Student: The target is an NADPH-dependent FMN reductase-like domain-containing protein from Pseudomonadota.

Target sequence: MAKLLVFSGSTRANSLNAKLAAAAAAIAQQQGADVTLINLADYPASIYNGDDETANGIPESIRQLKKIMAAHDGFIISSPEYNGHIPPLLSNTFSWASRAENDETGMVAYTGKKAAIMGASPGRLGGIRMLPRLRDTLAELGITVVPGFVTLPMATSAFADDGALTNEAAATSTHSLVQRLIASCNA

Starting minibinder: SEKEELEKQLRGLQKIGFNVRVIKRLQASKKELEEIAKKAGAKIAEIEVEYYERDGKRIPQYTLHLK

Predicted complex (target, then binder):
Amino acid sequence: MAKLLVFSGSTRANSLNAKLAAAAAAIAQQQGADVTLINLADYPASIYNGDDETANGIPESIRQLKKIMAAHDGFIISSPEYNGHIPPLLSNTFSWASRAENDETGMVAYTGKKAAIMGASPGRLGGIRMLPRLRDTLAELGITVVPGFVTLPMATSAFADDGALTNEAAATSTHSLVQRLIASCNA
Amino acid sequence: SEKEELEKQLRGLQKIGFNVRVIKRLQASKKELEEIAKKAGAKIAEIEVEYYERDGKRIPQYTLHLK
């Protein structure tokens, strides 16, 4: 049974990507995955600075996030696009979560993990420019990113009151993406 | 509020069933979490708690096991 960790690259109230992450979590559970949903706001860290790491070590919030990530086979990440790139939140979180502490390698959260990535936006692009950059970031960390992305443009009206995707094409694409992730985790 | 955001999240998950966990750090009691879940129409099989310190306060981390 694939253990999947699901989160958004946004911690904003009423985040479209938090909604898409929750919808993907539902789809993954329906396909037999063991799903954990988190909010990165619960794992705060200052902007990564090596001097802070030297003086104070890894923040407690990051130690906990690393533990959670290490306990899963794969990730579903739904992220907004800022200036064509991944959010500072993701870049910073991944920077901190890659740091070694004591006898633990810094890559315990990443090595051997699989990921599926997706994006939602209120406009026409749905994260299409950010997703290749997120893929490259995750690949550099040692994560196998499964083929394909889901983009959800015009996302403000894309969710029912119960959180289900109302866009049939996006729902079909999300089902297929999650199937590939689960298959990759089980291989 | 954080409680309102959790209610919305749980409402989006209420149809899912077992093998879903929501992990949340929230200054609330287990009873408040049960009430939030009921309001959202979500069924909780189990609530686990761990504690951590933040700014001199002891903050619970809840794992909500949906059913």

Tutor: Every structure and binding outcome here comes from prediction, not measurement.

Student: Gain, loss or no change from p.Asn19Ser with p.Arg25Asn?

Tutor: No real change is predicted. Both mutations shorten side chains in binder loops. Neither the start nor this variant can be placed reliably on the target, so there are no contacts to compare. The start remains the running best.

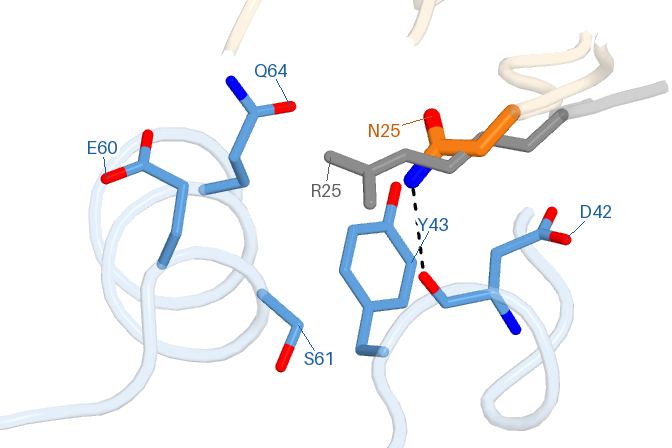
p.Arg25Asn near target Asp42, Tyr43 and Glu60, with the old side chain gray, the new one orange and target residues blue. Dashes in these pictures mark polar contacts in a single prediction; only those that persist from model to model count as bonds in the text.

Student: Is binding gained or reduced with p.Arg11Tyr and p.Ile23Phe?

Tutor: Reduced, by prediction, so neither is kept. They put aromatic rings in the binder's first helix and first strand, but without a dependable pose the cause is unclear.

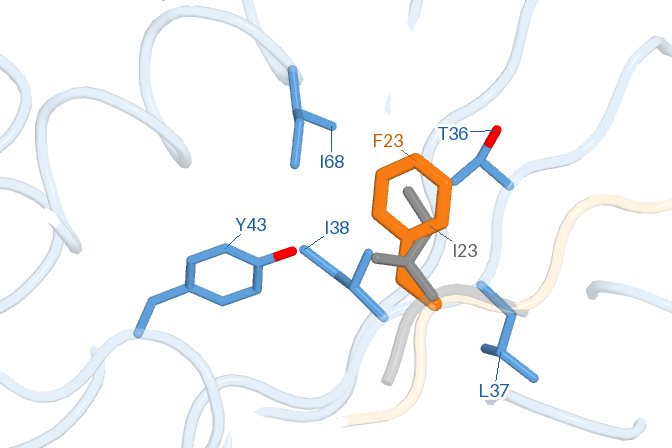
p.Ile23Phe beside target Thr36, Leu37 and Ile38.

Student: Do p.Arg21Tyr and p.Tyr52Arg do anything to binding at all?

Tutor: Yes, they are expected to weaken it. The binder's first strand gives up a positive charge and its second acquires one. The placement stays too uncertain to explain the loss, and the start stands.

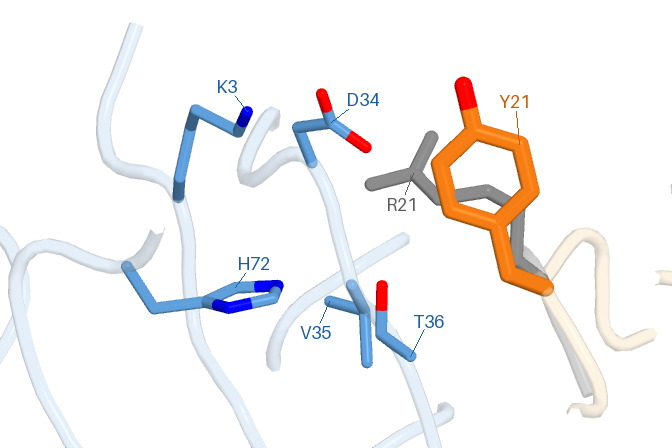
p.Arg21Tyr beside target Asp34, Val35 and Thr36.

Student: Imagine the running best with only p.Arg11Pro and p.Ile16Val added. How would its affinity compare?

Tutor: Predicted affinity is lower, so the pair is dropped. Again there are no trustworthy contacts. Proline lacks the backbone NH that a helix uses for hydrogen bonding and may disturb the binder's first helix, but this variant cannot separate that from the loop mutation.

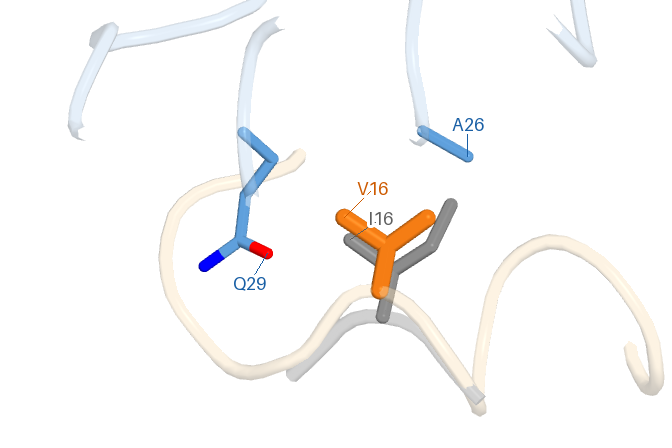
p.Ile16Val near target Ala26 and Gln29.

Student: Is it a gain, a loss or no change with p.Lys8Glu and p.Arg25Asn?

Tutor: A large predicted gain, making this the running best. The binder now takes up a well-defined position. Its Glu8, in the first helix, forms a salt bridge with target Lys19, which the old lysine may have repelled. Its loop residue Asn25 rests against target Asp42, with hydrogen bonds involving the backbone of each. Since p.Arg25Asn brings no gain alongside p.Asn19Ser, the charge reversal seems the likelier cause, though neither mutation is isolated.

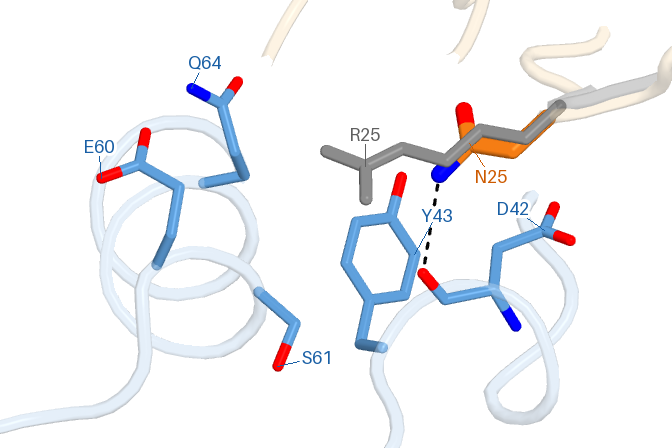
p.Arg25Asn with target Asp42, Tyr43 and Glu60.

Student: Does p.Ile16Val alone increase or reduce binding?

Tutor: It greatly increases predicted binding and is carried forward. In this binder loop, valine lies against target Ala26 and Gln29 just as isoleucine does. Two hydrogen bonds appear nearby, from the backbone of binder Gly17 to target Gln29 and from binder Arg21 to the backbone of target Val35. Being one carbon smaller probably lets the loop settle better against the target's helix. The same mutation is part of an earlier losing pair, so background and partner matter.

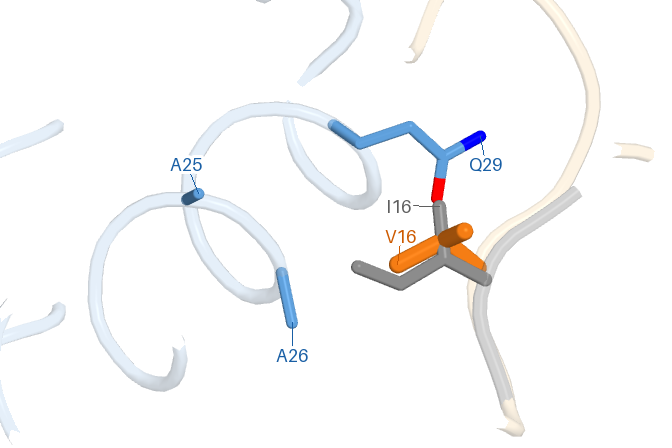
p.Ile16Val beside target Ala25, Ala26 and Gln29.

Student: Do p.Arg21Met and p.Ile23Met have any effect on binding?

Tutor: Yes, they weaken it severely in the prediction and are discarded. In the running best, binder Arg21 and Ile23 pair their backbones with the target strand at Val35 and Leu37. Arg21 also makes a salt bridge to target Asp34 and hydrogen bonds to Thr36 and the Val35 backbone, while Ile23 sits against target Thr36 and Ile38. With two methionines, no reliable pose remains. Losing arginine's polar contacts and isoleucine's strand-favoring branched shape could both contribute.

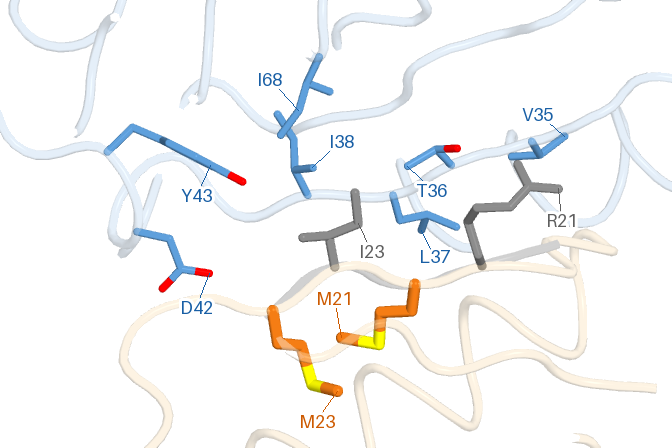
p.Arg21Met and p.Ile23Met, overlaid on the earlier design's pose, near target Val35, Thr36, Leu37 and Ile38.

Student: Suppose a variant differs from the running best only by p.Glu5Val and p.Lys24Thr. How does its affinity compare?

Tutor: Its predicted affinity is higher, and it becomes the running best. In the binder helix, Glu5 only grazes the target loop around Ala13, whereas Val5 rests on that alanine. On the first strand, Thr24 gives up Lys24's salt bridge to target Asp42. Binder Glu4 now also meets Ala13, and binder Glu8 trades its salt bridge for a hydrogen bond to the backbone of target Asn14. Better seating of the helix may outweigh two lost salt bridges, but the credit belongs to the pair.

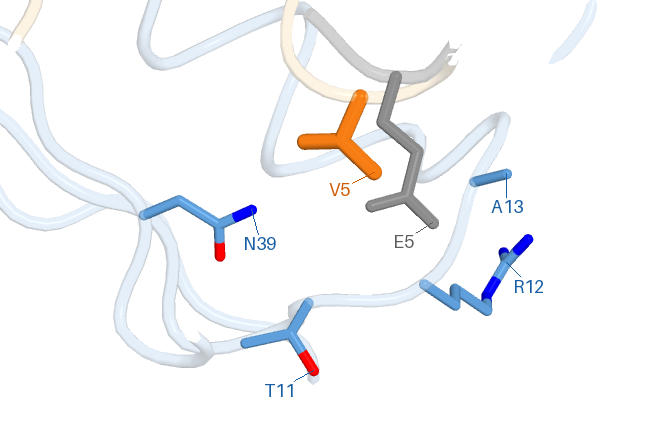
p.Glu5Val among target Thr11, Arg12, Ala13 and Asn39.

Student: Gain, loss or no change from p.Glu4Lys and p.Glu53Gln?

Tutor: Essentially no predicted change, so neither is adopted. Binder residue 4 touches target Ala13 with either charge, and residue 53, on the second strand, hardly reaches target Glu60 in either form. Neither charge appears important.

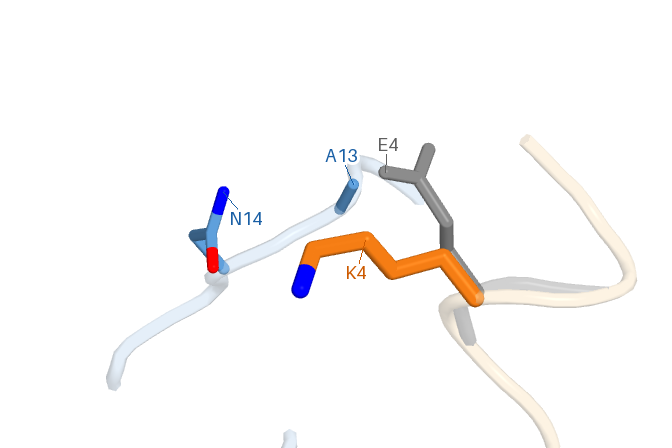
p.Glu4Lys next to target Ala13 and Asn14.

Student: Is binding gained or reduced with p.Gly12Arg and p.Gln61Thr?

Tutor: Predicted binding is reduced, and the running best stays. Binder Gly12 only skims the target, while arginine there presses against target Lys19, Ala22 and Gly163, bringing two positive charges together. Glu4, Glu8 and Gln9 in the same binder helix each lose a contact, suggesting that bulk or repulsion shifts it. Thr61, on the binder's third strand, also loses glutamine's faint contacts, so the blame may be shared.

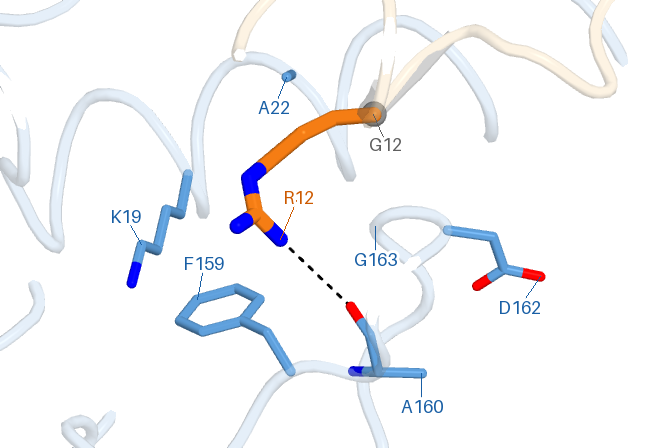
p.Gly12Arg among target Lys19, Ala22, Asp162 and Gly163.

Student: Do p.Val5Gln and p.Asn25Arg change binding at all?

Tutor: Not really; the pair is predicted to be neutral and is not kept. Binder Gln5 hydrogen bonds to target Asn39 and the Thr11 backbone. Binder Arg25 retains the backbone hydrogen bond to target Asp42 and adds a salt bridge to Glu60. However, packing against target Ala13 and Ala25 is lost, which may cancel these additions.

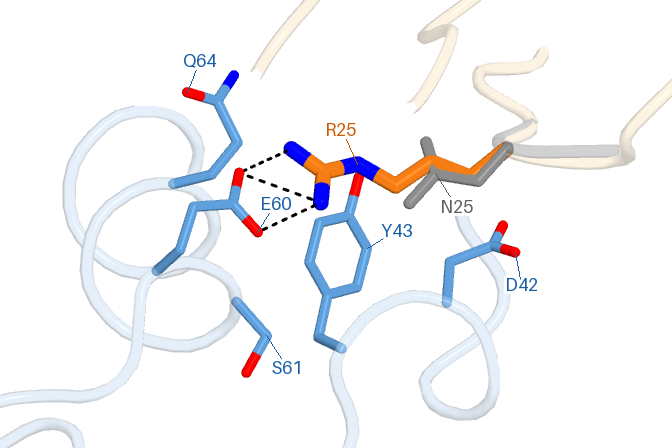
p.Asn25Arg with target Asp42, Tyr43, Glu60 and Gln64.

Student: Picture the running best with just p.Val16Ile. Where would its affinity stand?

Tutor: Lower, by prediction, so Val16 stays. Isoleucine still contacts target Ala26 and Gln29 and even reaches Gln30, but binder Gly17 loses its backbone hydrogen bond to Gln29. Single mutations in both directions now agree, suggesting that this spot suits the smaller side chain even though the larger one touches more.

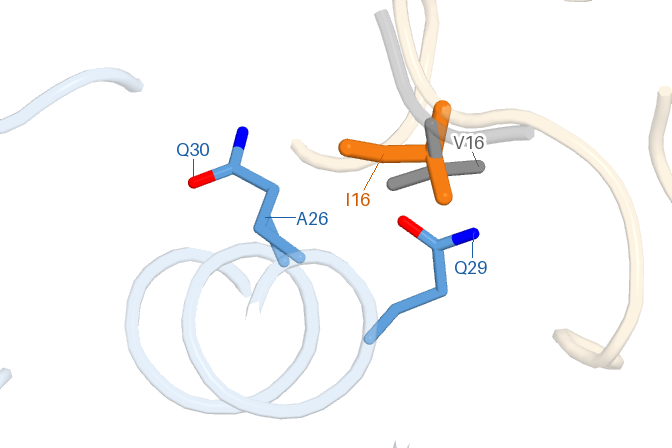
p.Val16Ile beside target Ala26, Gln29 and Gln30.

Student: Do p.Phe18Gln and p.Arg21Ile bring a gain, a loss or no change?

Tutor: A large predicted loss, and both are dropped. Binder loop residue 18 keeps its backbone hydrogen bond to target Gln29. Binder Ile21 preserves the strand pairing and still lies on target Thr36, but cannot make arginine's salt bridge to Asp34 or its side-chain hydrogen bonds. That points toward position 21, without isolating it, and suggests that backbone pairing is only part of its job.

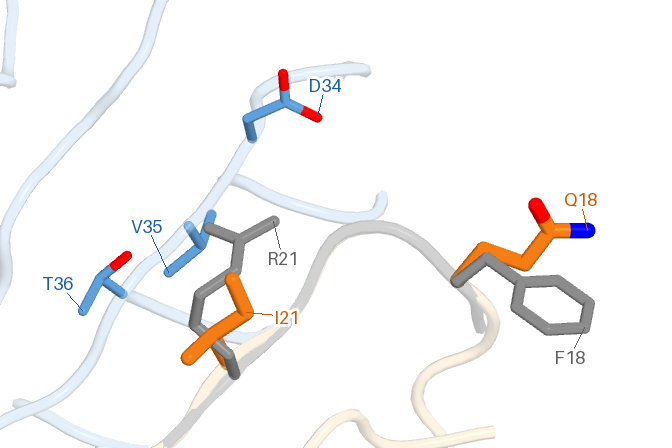
p.Arg21Ile and p.Phe18Gln, with target Asp34, Val35 and Thr36.

Student: Is binding gained or reduced with p.Phe18Tyr?

Tutor: Neither; modelled binding is about the same, and Phe18 stays. Tyrosine only brushes target Gln29, without the backbone hydrogen bond that phenylalanine makes. Neither ring packs against the target, which may explain why an added hydroxyl matters little.

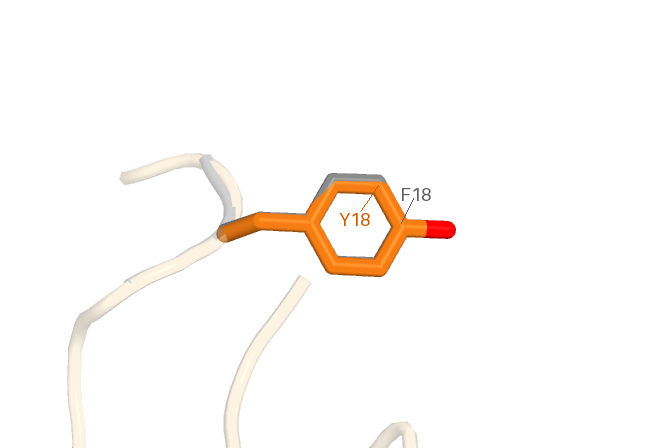
p.Phe18Tyr, with no target residue near enough to draw.

Student: Do p.Asn19Pro and p.Arg21Lys do anything to binding?

Tutor: Yes, they are predicted to weaken it and are left out. Binder Pro19 keeps asparagine's contacts with target Asp34 and Val35. Binder Lys21 keeps the Asp34 salt bridge but lacks arginine's side-chain hydrogen bonds to target Thr36 and the Val35 backbone. Charge alone may not replace arginine's broad array of hydrogen-bond donors. Proline could also be reshaping the loop, since binder Gly17 loses its bond to target Gln29.

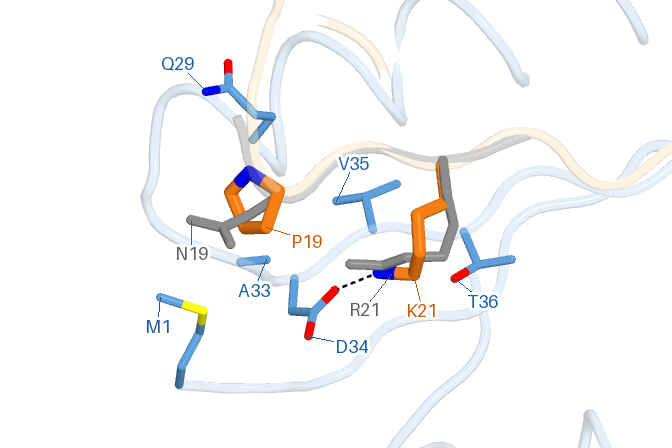
p.Arg21Lys and p.Asn19Pro near target Gln29, Asp34, Val35 and Thr36.

Student: Imagine adding only p.Glu4Phe and p.Arg54Phe to the running best. How would affinity compare?

Tutor: Computed affinity is comparable, so nothing is carried forward. Binder Phe4 covers target Asn14 as well as Ala13. On the second strand, Phe54 keeps contact with target Pro44 and adds Ser61, but loses arginine's hydrogen bond to the Asp42 backbone. Binder Gly17 also loses its bond to target Gln29, so that bond is apparently dispensable here, perhaps offset by the extra packing.

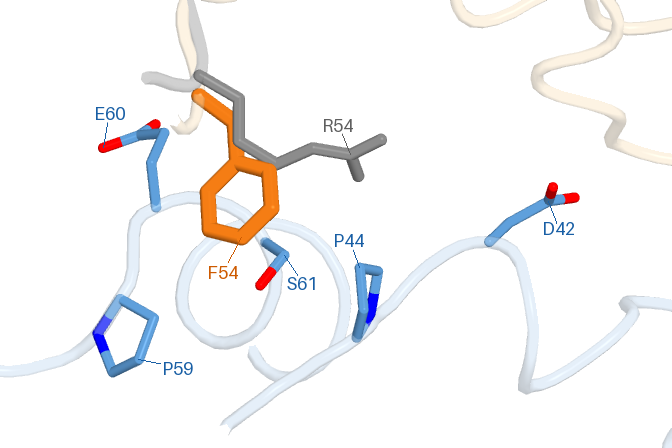
p.Arg54Phe near target Asp42, Pro44 and Ser61.

Student: Gain, loss or no change from p.Asn19Tyr with p.Val20Met?

Tutor: No appreciable change is predicted, and the running best holds. Binder Tyr19 adds contact with target Met1, and binder Met20 reaches beyond target Gln29 to Ala25 and Val35. Meanwhile binder Leu13 loses its packing against target Ala25 and Leu37, so the larger residues may simply redistribute contact.

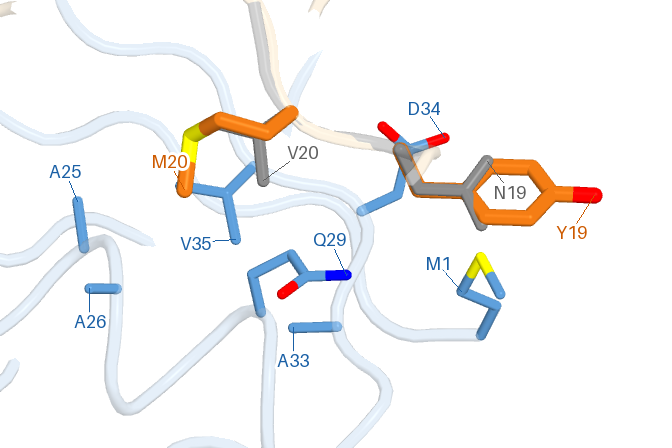
p.Asn19Tyr and p.Val20Met among target Met1, Ala25, Gln29, Asp34 and Val35.

Student: Does binding rise or fall with p.Arg11His and p.Val22Ile?

Tutor: Neither, according to the prediction, so they are not retained. Binder His11 keeps arginine's contact with target Asp162 and adds a hydrogen bond to the Asp161 backbone. Binder Ile22 rests on target Leu37, which valine scarcely reaches, but binder Val16 loses contact with target Gln29. The new contacts bring no evident net benefit.

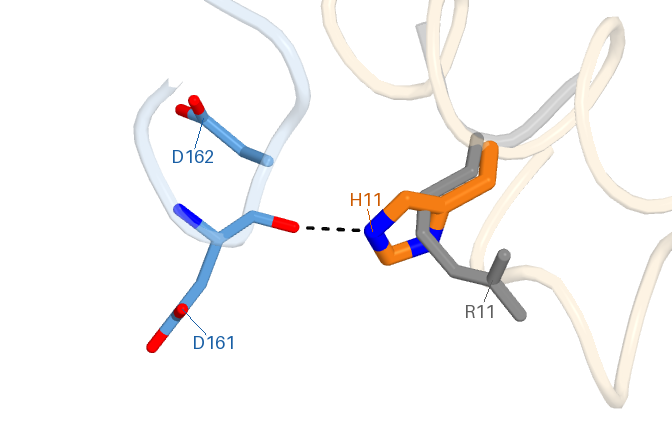
p.Arg11His beside target Asp161 and Asp162.

Student: Which design is best overall?

Tutor: The one carrying p.Glu5Val, p.Lys8Glu, p.Ile16Val, p.Lys24Thr and p.Arg25Asn. It is predicted to bind far better than the start, with a confidently modelled interface.

Its sequence: SEKEVLEEQLRGLQKVGFNVRVITNLQASKKELEEIAKKAGAKIAEIEVEYYERDGKRIPQYTLHLK

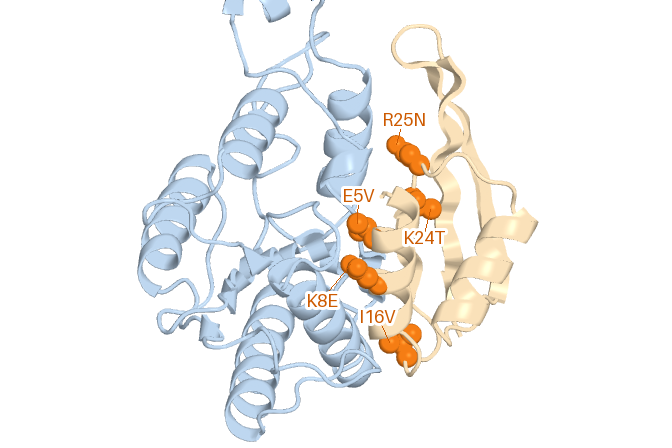
The whole final complex, with the target pale blue, the binder pale orange and side chains that differ from the start as orange spheres.

Student: What does this target want from a binder?

Tutor: The predictions favor a binder whose residues 19, 21 and 23 pair backbones with target Val35 and Leu37. They favor arginine at 21, to engage target Asp34 and Thr36, with isoleucine at 23 against Thr36 and Ile38. Every variant replacing either fares worse, although each carries a second mutation.

The clearest preference is for compact valine over isoleucine at binder position 16, against target Ala26 and Gln29. Along the binder helix, paired mutations suggest glutamate at 8 near target Asn14 and Lys19, valine at 5 against Ala13, and glycine at 12. Binder position 25 bonds to target Asp42 through its backbone as either asparagine or arginine, the latter seen alongside glutamine at 5.

The predictions argue against positive charge facing target Lys19, bulk at binder position 12, proline within the helix, and stripping hydrogen-bond donors from position 21. Larger side chains at binder positions 4, 19, 20 and 22 add contacts without a predicted gain.